Student: The target is a Knr4/Smi1-like domain-containing protein from Bacteroidota, and the binder is an 84-residue minibinder.

Target sequence: MIHLRIDKIKEKWASENIKLSPPATRKAIKVFEEIIDFHFSDDFKEFYLNLDGFADWDWTKNMFSIWPLARILEEYHNENDKSFIVFADYMINAHHIGFVKGKNGIFKNTDEMPVKIANTFSEAIFLIHIDADILY

Starting design: SREYAQMAPVLEEALAAVDANIKKSHIILLIALDALLKNLKDEDKRQQAREFKKEAEAINADDPGNADKLKEVIEKVIELAKQL

Computed backbone of the complex, before any changes:
Amino acid sequence: MIHLRIDKIKEKWASENIKLSPPATRKAIKVFEEIIDFHFSDDFKEFYLNLDGFADWDWTKNMFSIWPLARILEEYHNENDKSFIVFADYMINAHHIGFVKGKNGIFKNTDEMPVKIANTFSEAIFLIHIDADILY
Amino acid sequence: SREYAQMAPVLEEALAAVDANIKKSHIILLIALDALLKNLKDEDKRQQAREFKKEAEAINADDPGNADKLKEVIEKVIELAKQL
Repeated sequence: MIHLRIDKIKEKWASENIKLSPPATRKAIKVFEEIIDFHFSDDFKEFYLNLDGFADWDWTKNMFSIWPLARILEEYHNENDKSFIVFADYMINAHHIGFVKGKNGIFKNTDEMPVKIANTFSEAIFLIHIDADILY
Repeated sequence: SREYAQMAPVLEEALAAVDANIKKSHIILLIALDALLKNLKDEDKRQQAREFKKEAEAINADDPGNADKLKEVIEKVIELAKQL
């Protein structure tokens, strides 16, 4: 499944009292890509053009957080390893979920090598939405 | 605090699931303890988390006979999380 029902996911987050940031702009995404030397997938861009992550430092009932672009960039600058681009976390940054430059797919990063959990950004969001076992 | 508000409920779900999936509940416990050790500033609570992590790491989740021990450790961490 590669088509994400963004309206349904937003409804679930609203029911958990999660405040969503207003949509990003194409210009902001393009500037971000230039800063980090990375091209985001079309489904990532479509998602962020609909909402720019969680507005506060907030986590879902299952302890996942989807990051606004500003936080993605801030954490990218704070990390020594520039190959991993984080857009979500589990359990207050215990696990990071993101892209690995030069590799296809979405990865979970812990204290060891990143592990691929999804083929696309939309699939990763869906896995988070259903609390899939592969996230653990 | 807000960031910890969901930790106890998540651990309560893991506690309830131990008999069905001891390995997943064990992993969730370890991840929660890592988060506590990474983020807590209160040294007394950090020391509790360190001791609970030692207990959790000593549990062999491949053995279903350890379910009761795992539940005990999860319960301790739930009580710690409720103080946050």

How does this design sit on the target?

Tutor: Everything here, from structures to binding outcomes, is predicted from models of the two proteins together and is not measured. The binder uses two helices. On helix 1, R2 forms a salt bridge with target D58, while E3, Y4, Q6, M7 and V10 lie across a loop surface made of target W59, K61, N62, M63, M91 and I92. On helix 2, I31, A32 and A35 gather around target M91, and K38 and N39 hydrogen bond to the nearby target backbone. Binder K24 pairs with target D133 and joins I27 and I28 against target Y136.

Student: What happens with the binder substitutions E3->P, Q6->R, V10->N and A49->V?

Tutor: They are predicted to strengthen binding greatly, and this mutant becomes the current lead. Binder Q6 simply rests against target K61 and M63, whereas R6 forms a salt bridge with target D58 and hydrogen bonds to the backbone of target E16 and W59. Binder N10 keeps valine's contacts with target N62 and M63 and adds a hydrogen bond to the backbone of target K61. Loops often leave backbone groups free, which probably suits these polar side chains. Binder P3 touches target W59 and I92 as E3 does, and position 49, on helix 3, makes no lasting contact.

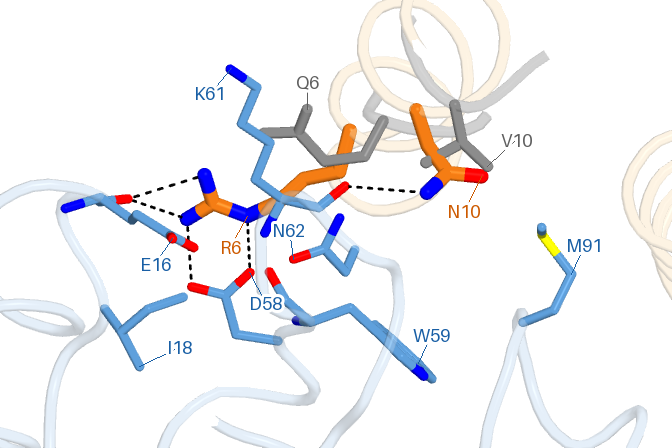
Binder Q6->R and V10->N beside target E16, D58, W59 and K61, with old side chains gray, new ones orange and target residues blue. Dashes in these pictures mark polar contacts in a single prediction; a bond that most other predictions lack is treated as absent in the text.

Student: What about M7->Y with I31->V?

Tutor: Predicted binding is sharply reduced, so neither is kept. In the current lead, M7 and I31 meet target M91 from different helices, and I31 also touches target Y90 and H95. The mutant cannot be placed reliably. Tyrosine may be too bulky there, or valine may leave a gap.

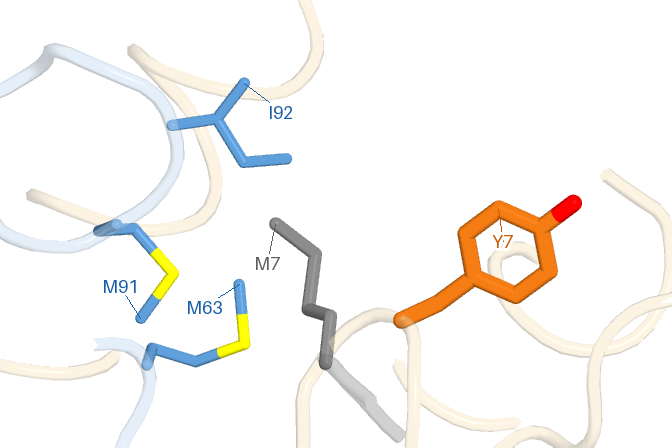
Binder M7->Y, laid onto the earlier design's pose, near target M63, M91 and I92.

Student: And R2->M, K24->R, I27->L and A32->L?

Tutor: That set is predicted to weaken binding greatly and is dropped. Methionine cannot replace the salt bridge from binder R2 to target D58. The others alter helix 2, where K24 pairs with target D133, I27 grazes target Y136 and A32 sits against target M91. No dependable pose emerges, so the cause stays open.

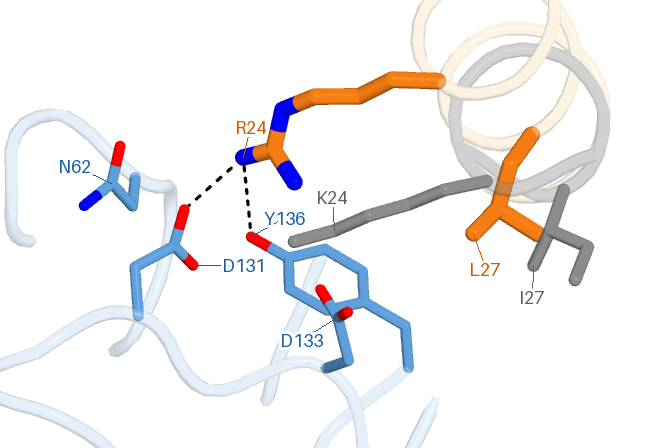
Binder K24->R and I27->L near target D131, D133 and Y136.

Student: How do R6->Q and N10->V fare?

Tutor: Predicted binding is much reduced, and the current lead stays. These restore the starting residues while leaving binder P3 and V49 in place. Q6 hydrogen bonds to target D58 and W59 but lacks the salt bridge and the bond to target E16. V10 still fits against target N62 and M63, but its side chain cannot bond to target K61. So R6 and N10 matter as a pair, though their shares are not separated.

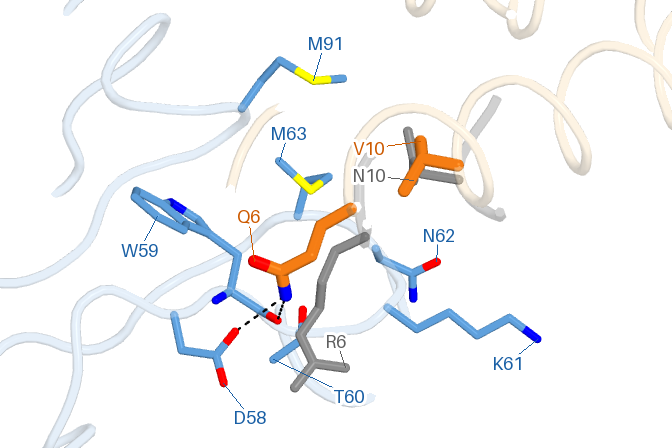
Binder R6->Q and N10->V with target D58, W59, K61, N62 and M63.

Student: What do L15->N, L40->I and E75->R do?

Tutor: Predicted binding is improved, and all three enter the current lead. They lie on helix 1, in a loop and on helix 4, respectively, with no persistent target contact before or after. Binder R6 now also leans on target M63, but the contacts offer no clear explanation.

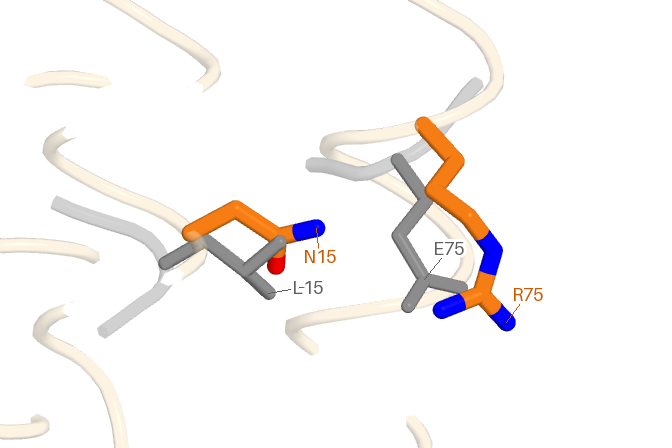
Binder L15->N and E75->R, with no target residue close enough to draw.

Student: Suppose we take Y4->F, N10->D, A58->G and E72->D.

Tutor: Together they are predicted to weaken binding severely, and they are left behind. The mutant has no trustworthy pose. Binder Y4 normally touches target I92, and N10 bonds to the backbone of target K61. Aspartate lacks asparagine's hydrogen bond donor, which could matter there. Away from the interface, glycine might loosen helix 3, while position 72 on helix 4 keeps its charge.

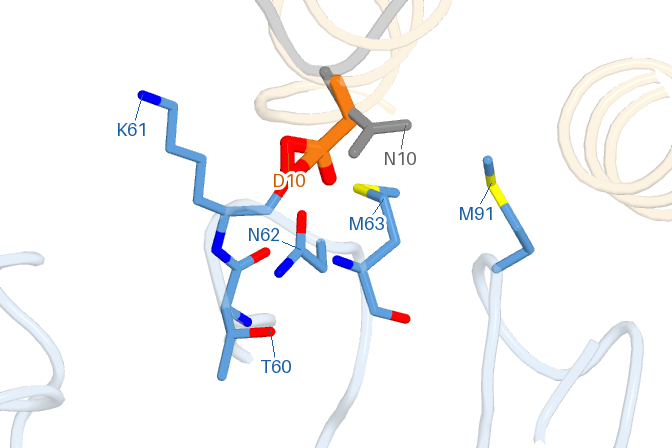
Binder N10->D near target K61, N62 and M63.

Student: What comes of R2->P, Y4->M and A32->L?

Tutor: Predicted binding is greatly reduced, so the current lead stands. Binder R2, which at this stage touches target D56, gives way to a proline against target W57, W59 and I92. Binder P3 loses its hold on target W59 and I92, M4 only brushes I92, and R6 loses its bond to target E16. The start of helix 1 seems to shift, even though binder M7 gains contact with target I92. Binder L32 keeps alanine's contact with target M91.

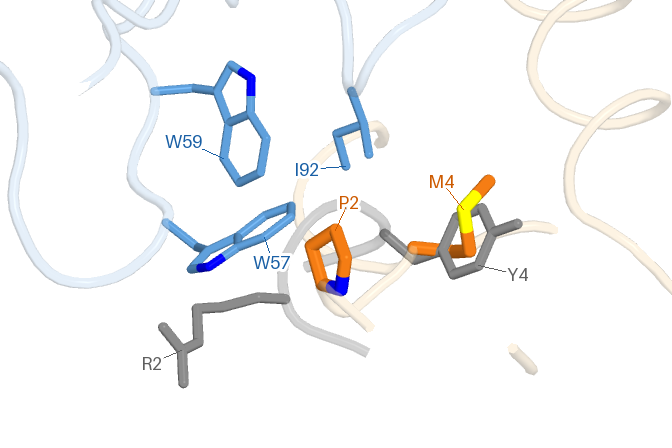
Binder R2->P and Y4->M near target W57, W59 and I92, with the old binder laid onto the new pose.

Student: And Y4->F with E72->D?

Tutor: This pair is predicted to weaken binding greatly and is not kept. Of the two binder positions, only 4 touches the target in the current lead, at I92. The mutant has no convincing placement, even with binder N10 and A58 intact.

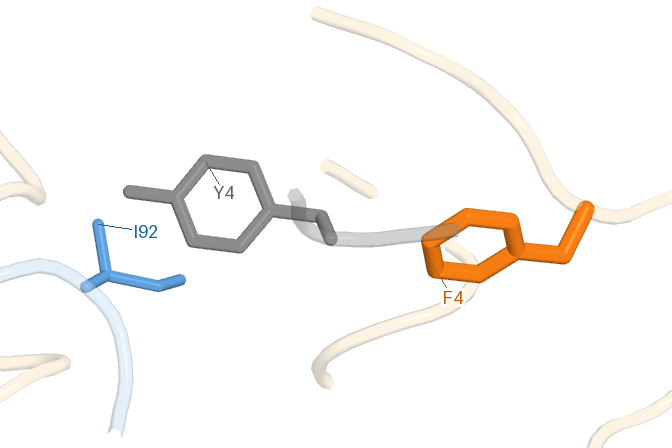
Binder Y4->F, laid onto the earlier design's pose, beside target I92.

Student: What does L33->F do?

Tutor: Predicted binding is reduced by a wide margin, so leucine stays. Binder L33 is on helix 2 but has no regular contact with the target. A larger ring might disturb the packing that positions this helix, though with no reliable pose that is a guess.

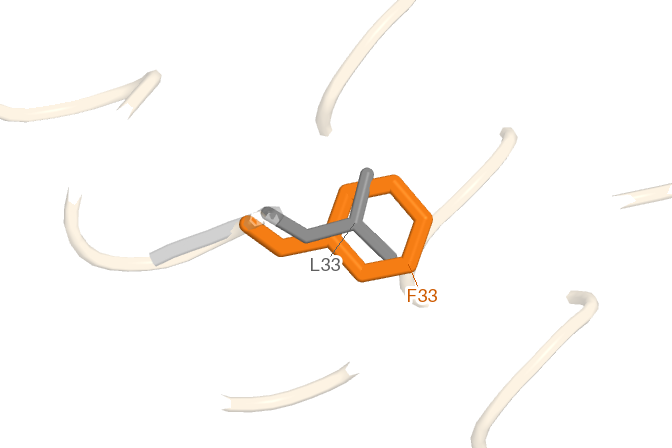
Binder L33->F, laid onto the earlier design's pose, with no target residue close enough to draw.

Student: How about Y4->F alone?

Tutor: It is predicted to weaken binding greatly, and the current lead keeps Y4. The substitution removes only the hydroxyl from the ring that lies against target I92, yet the binder no longer has a well-defined pose. No hydrogen bond from that hydroxyl to the target is seen, so the contacts do not explain the loss.

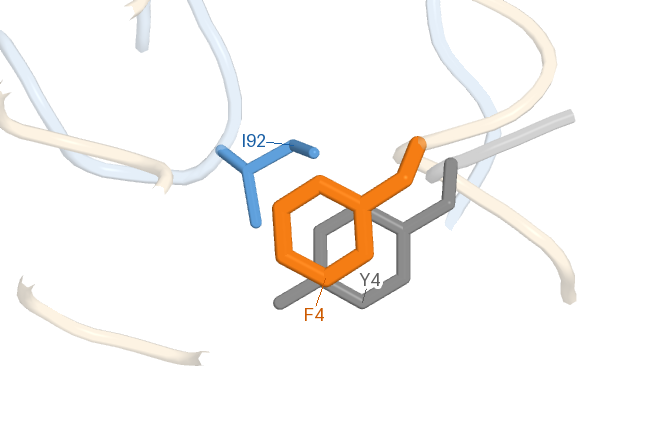
Binder Y4->F beside target I92.

Student: What happens with Y4->L, R6->E, E13->D and A35->G?

Tutor: Predicted binding is much reduced, and none is carried forward. Binder E6 loses arginine's bonds to target E16, D58 and W59, and its negative charge is probably unwelcome near D58. Binder L4 scarcely reaches target I92, and P3 loses that contact. G35, without alanine's methyl, only skims target M91, while D13 preserves glutamate's salt bridge to target K61. New contacts from binder M7, I27 and K38 apparently do not compensate.

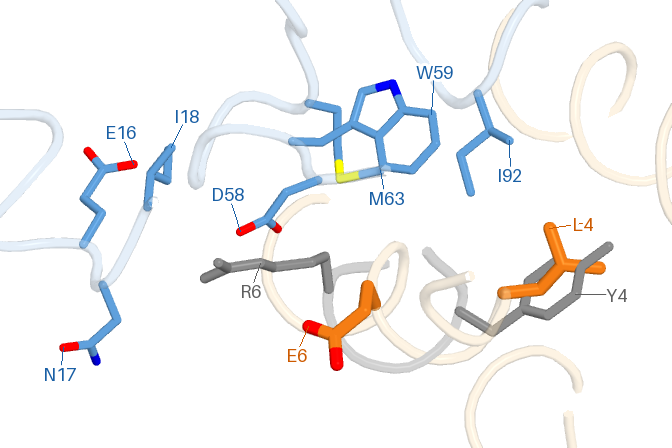
Binder R6->E and Y4->L near target E16, D58, W59, M63 and I92.

Student: How do R6->Q and N10->V behave in the current lead as it now stands?

Tutor: Again they are predicted to weaken binding greatly, and they are dropped. Binder Q6 hydrogen bonds to target D58, and both new residues touch target M63. The salt bridge is gone, however, as are the backbone bonds to target E16, W59 and K61. Packing seems a poor replacement for those polar links.

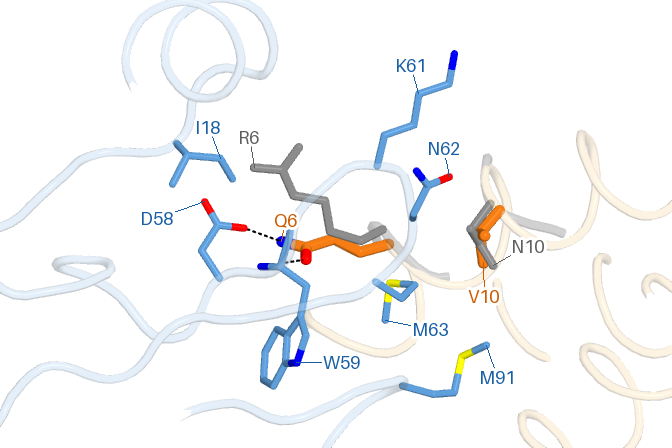
Binder R6->Q and N10->V beside target D58, W59, K61 and M63.

Student: What about Y4->F with Q48->E?

Tutor: Predicted binding is improved, making this mutant the current lead. Binder F4 lies against target I92 just as tyrosine does, and position 48 on helix 3 has no stable target contact either way. Q48->E is all that distinguishes this from the Y4->F single mutant, so phenylalanine's effect appears to depend on context. The contacts do not show why.

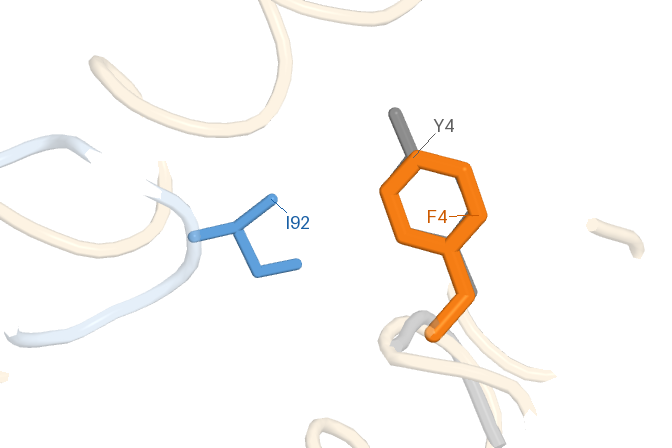
Binder Y4->F next to target I92.

Student: And R6->Q, N10->V and F52->L?

Tutor: Predicted binding is sharply reduced, so the current lead holds. Binder Q6 hydrogen bonds to target D58 and W59, but the salt bridge and the bonds to target E16 and K61 disappear, while binder M7 picks up target I92. Position 52 on helix 3 is outside the interface. Given the earlier mutants, the changes at 6 and 10 are probably enough to explain the result.

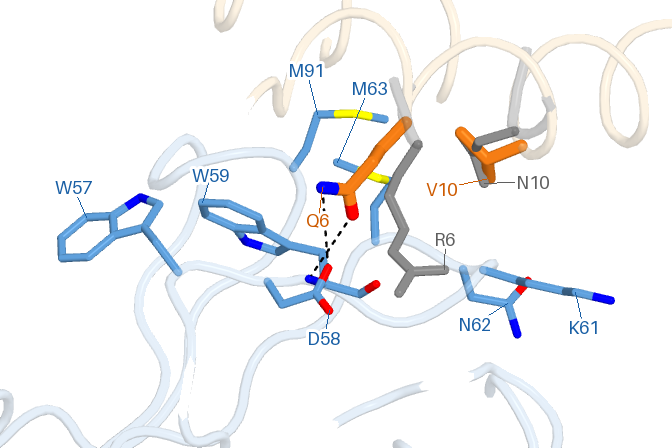
Binder R6->Q and N10->V among target D58, W59, K61, N62 and M63.

Student: What do R6->N, K24->W and K38->R give?

Tutor: They are predicted to weaken binding severely and are discarded. Asparagine is shorter than binder R6 and has no charge for target D58. Tryptophan cannot form the salt bridges that binder K24 now makes with target D131 and D133, and replacing binder K38 might disturb its bond to the backbone of target N93. These are inferences, since the mutant's placement is uncertain.

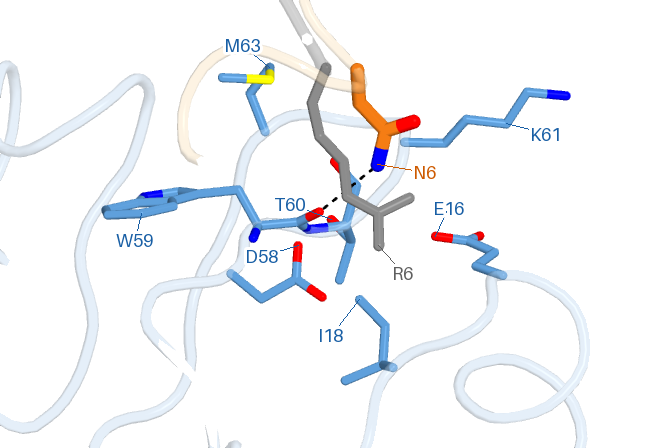
Binder R6->N near target E16, D58, W59 and M63.

Student: How does P9->E fare?

Tutor: It is predicted to strengthen binding and joins the current lead. Neither residue makes a lasting target contact, but binder R2 gains a hydrogen bond to the backbone of target N17. Proline within a helix interrupts backbone hydrogen bonding, so glutamate may steady helix 1. Binder P3 is in the first turn, where proline is more easily accommodated.

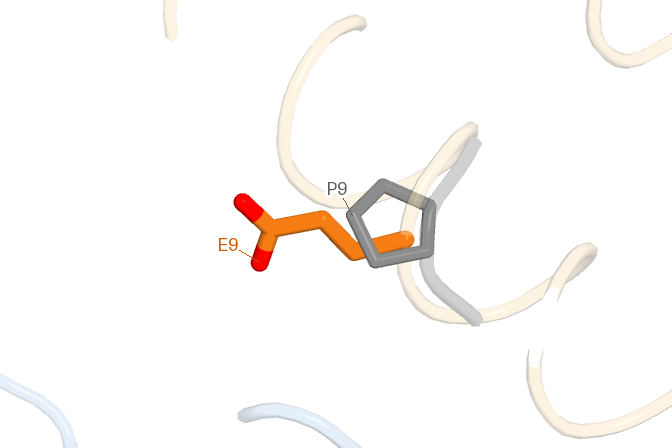
Binder P9->E, with no target residue close enough to draw.

Student: Which design is best overall?

Tutor: The current lead, whose predicted binding is greatly improved over the start, with a confidently modelled interface. It carries E3->P, Y4->F, Q6->R, P9->E, V10->N, L15->N, L40->I, Q48->E, A49->V and E75->R.

Final design: SRPFARMAENLEEANAAVDANIKKSHIILLIALDALLKNIKDEDKRQEVREFKKEAEAINADDPGNADKLKEVIRKVIELAKQL

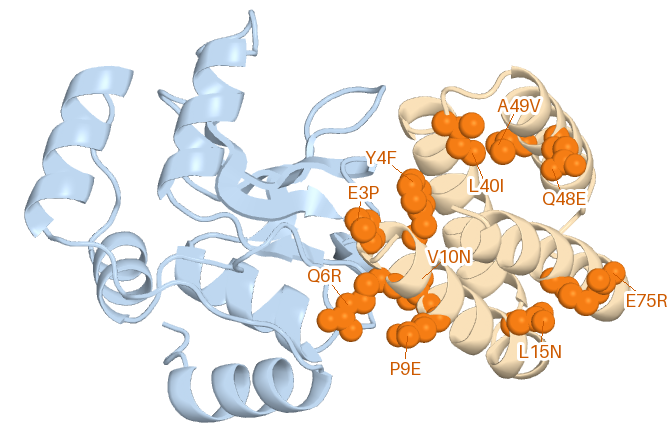
The whole final complex, with the target pale blue, the binder pale orange and side chains that differ from the start as orange spheres.

Student: So what does this target want from a binder?

Tutor: The predictions most clearly favor arginine at binder position 6 together with asparagine at 10, engaging target D58 and the backbone of target E16, W59 and K61. The favored design also keeps positive charges at 2 and 24, facing target D58 and target D131 and D133, respectively. The rest is largely hydrophobic: binder P3 and an aromatic ring at 4 against target I92, binder M7, I31, A32 and A35 around target M91, and binder I28 against target Y136. Most of these are never varied alone, so their individual needs are less certain.

Away from the interface, the predictions favor glutamate over proline at 9 and leucine over phenylalanine at 33. They support F4 only alongside E48. They disfavor mutants that neutralize or reverse the charge at 6, strip the positive charge from 2 or 24, or resize the side chains around target M91, although each of those changes comes with other substitutions.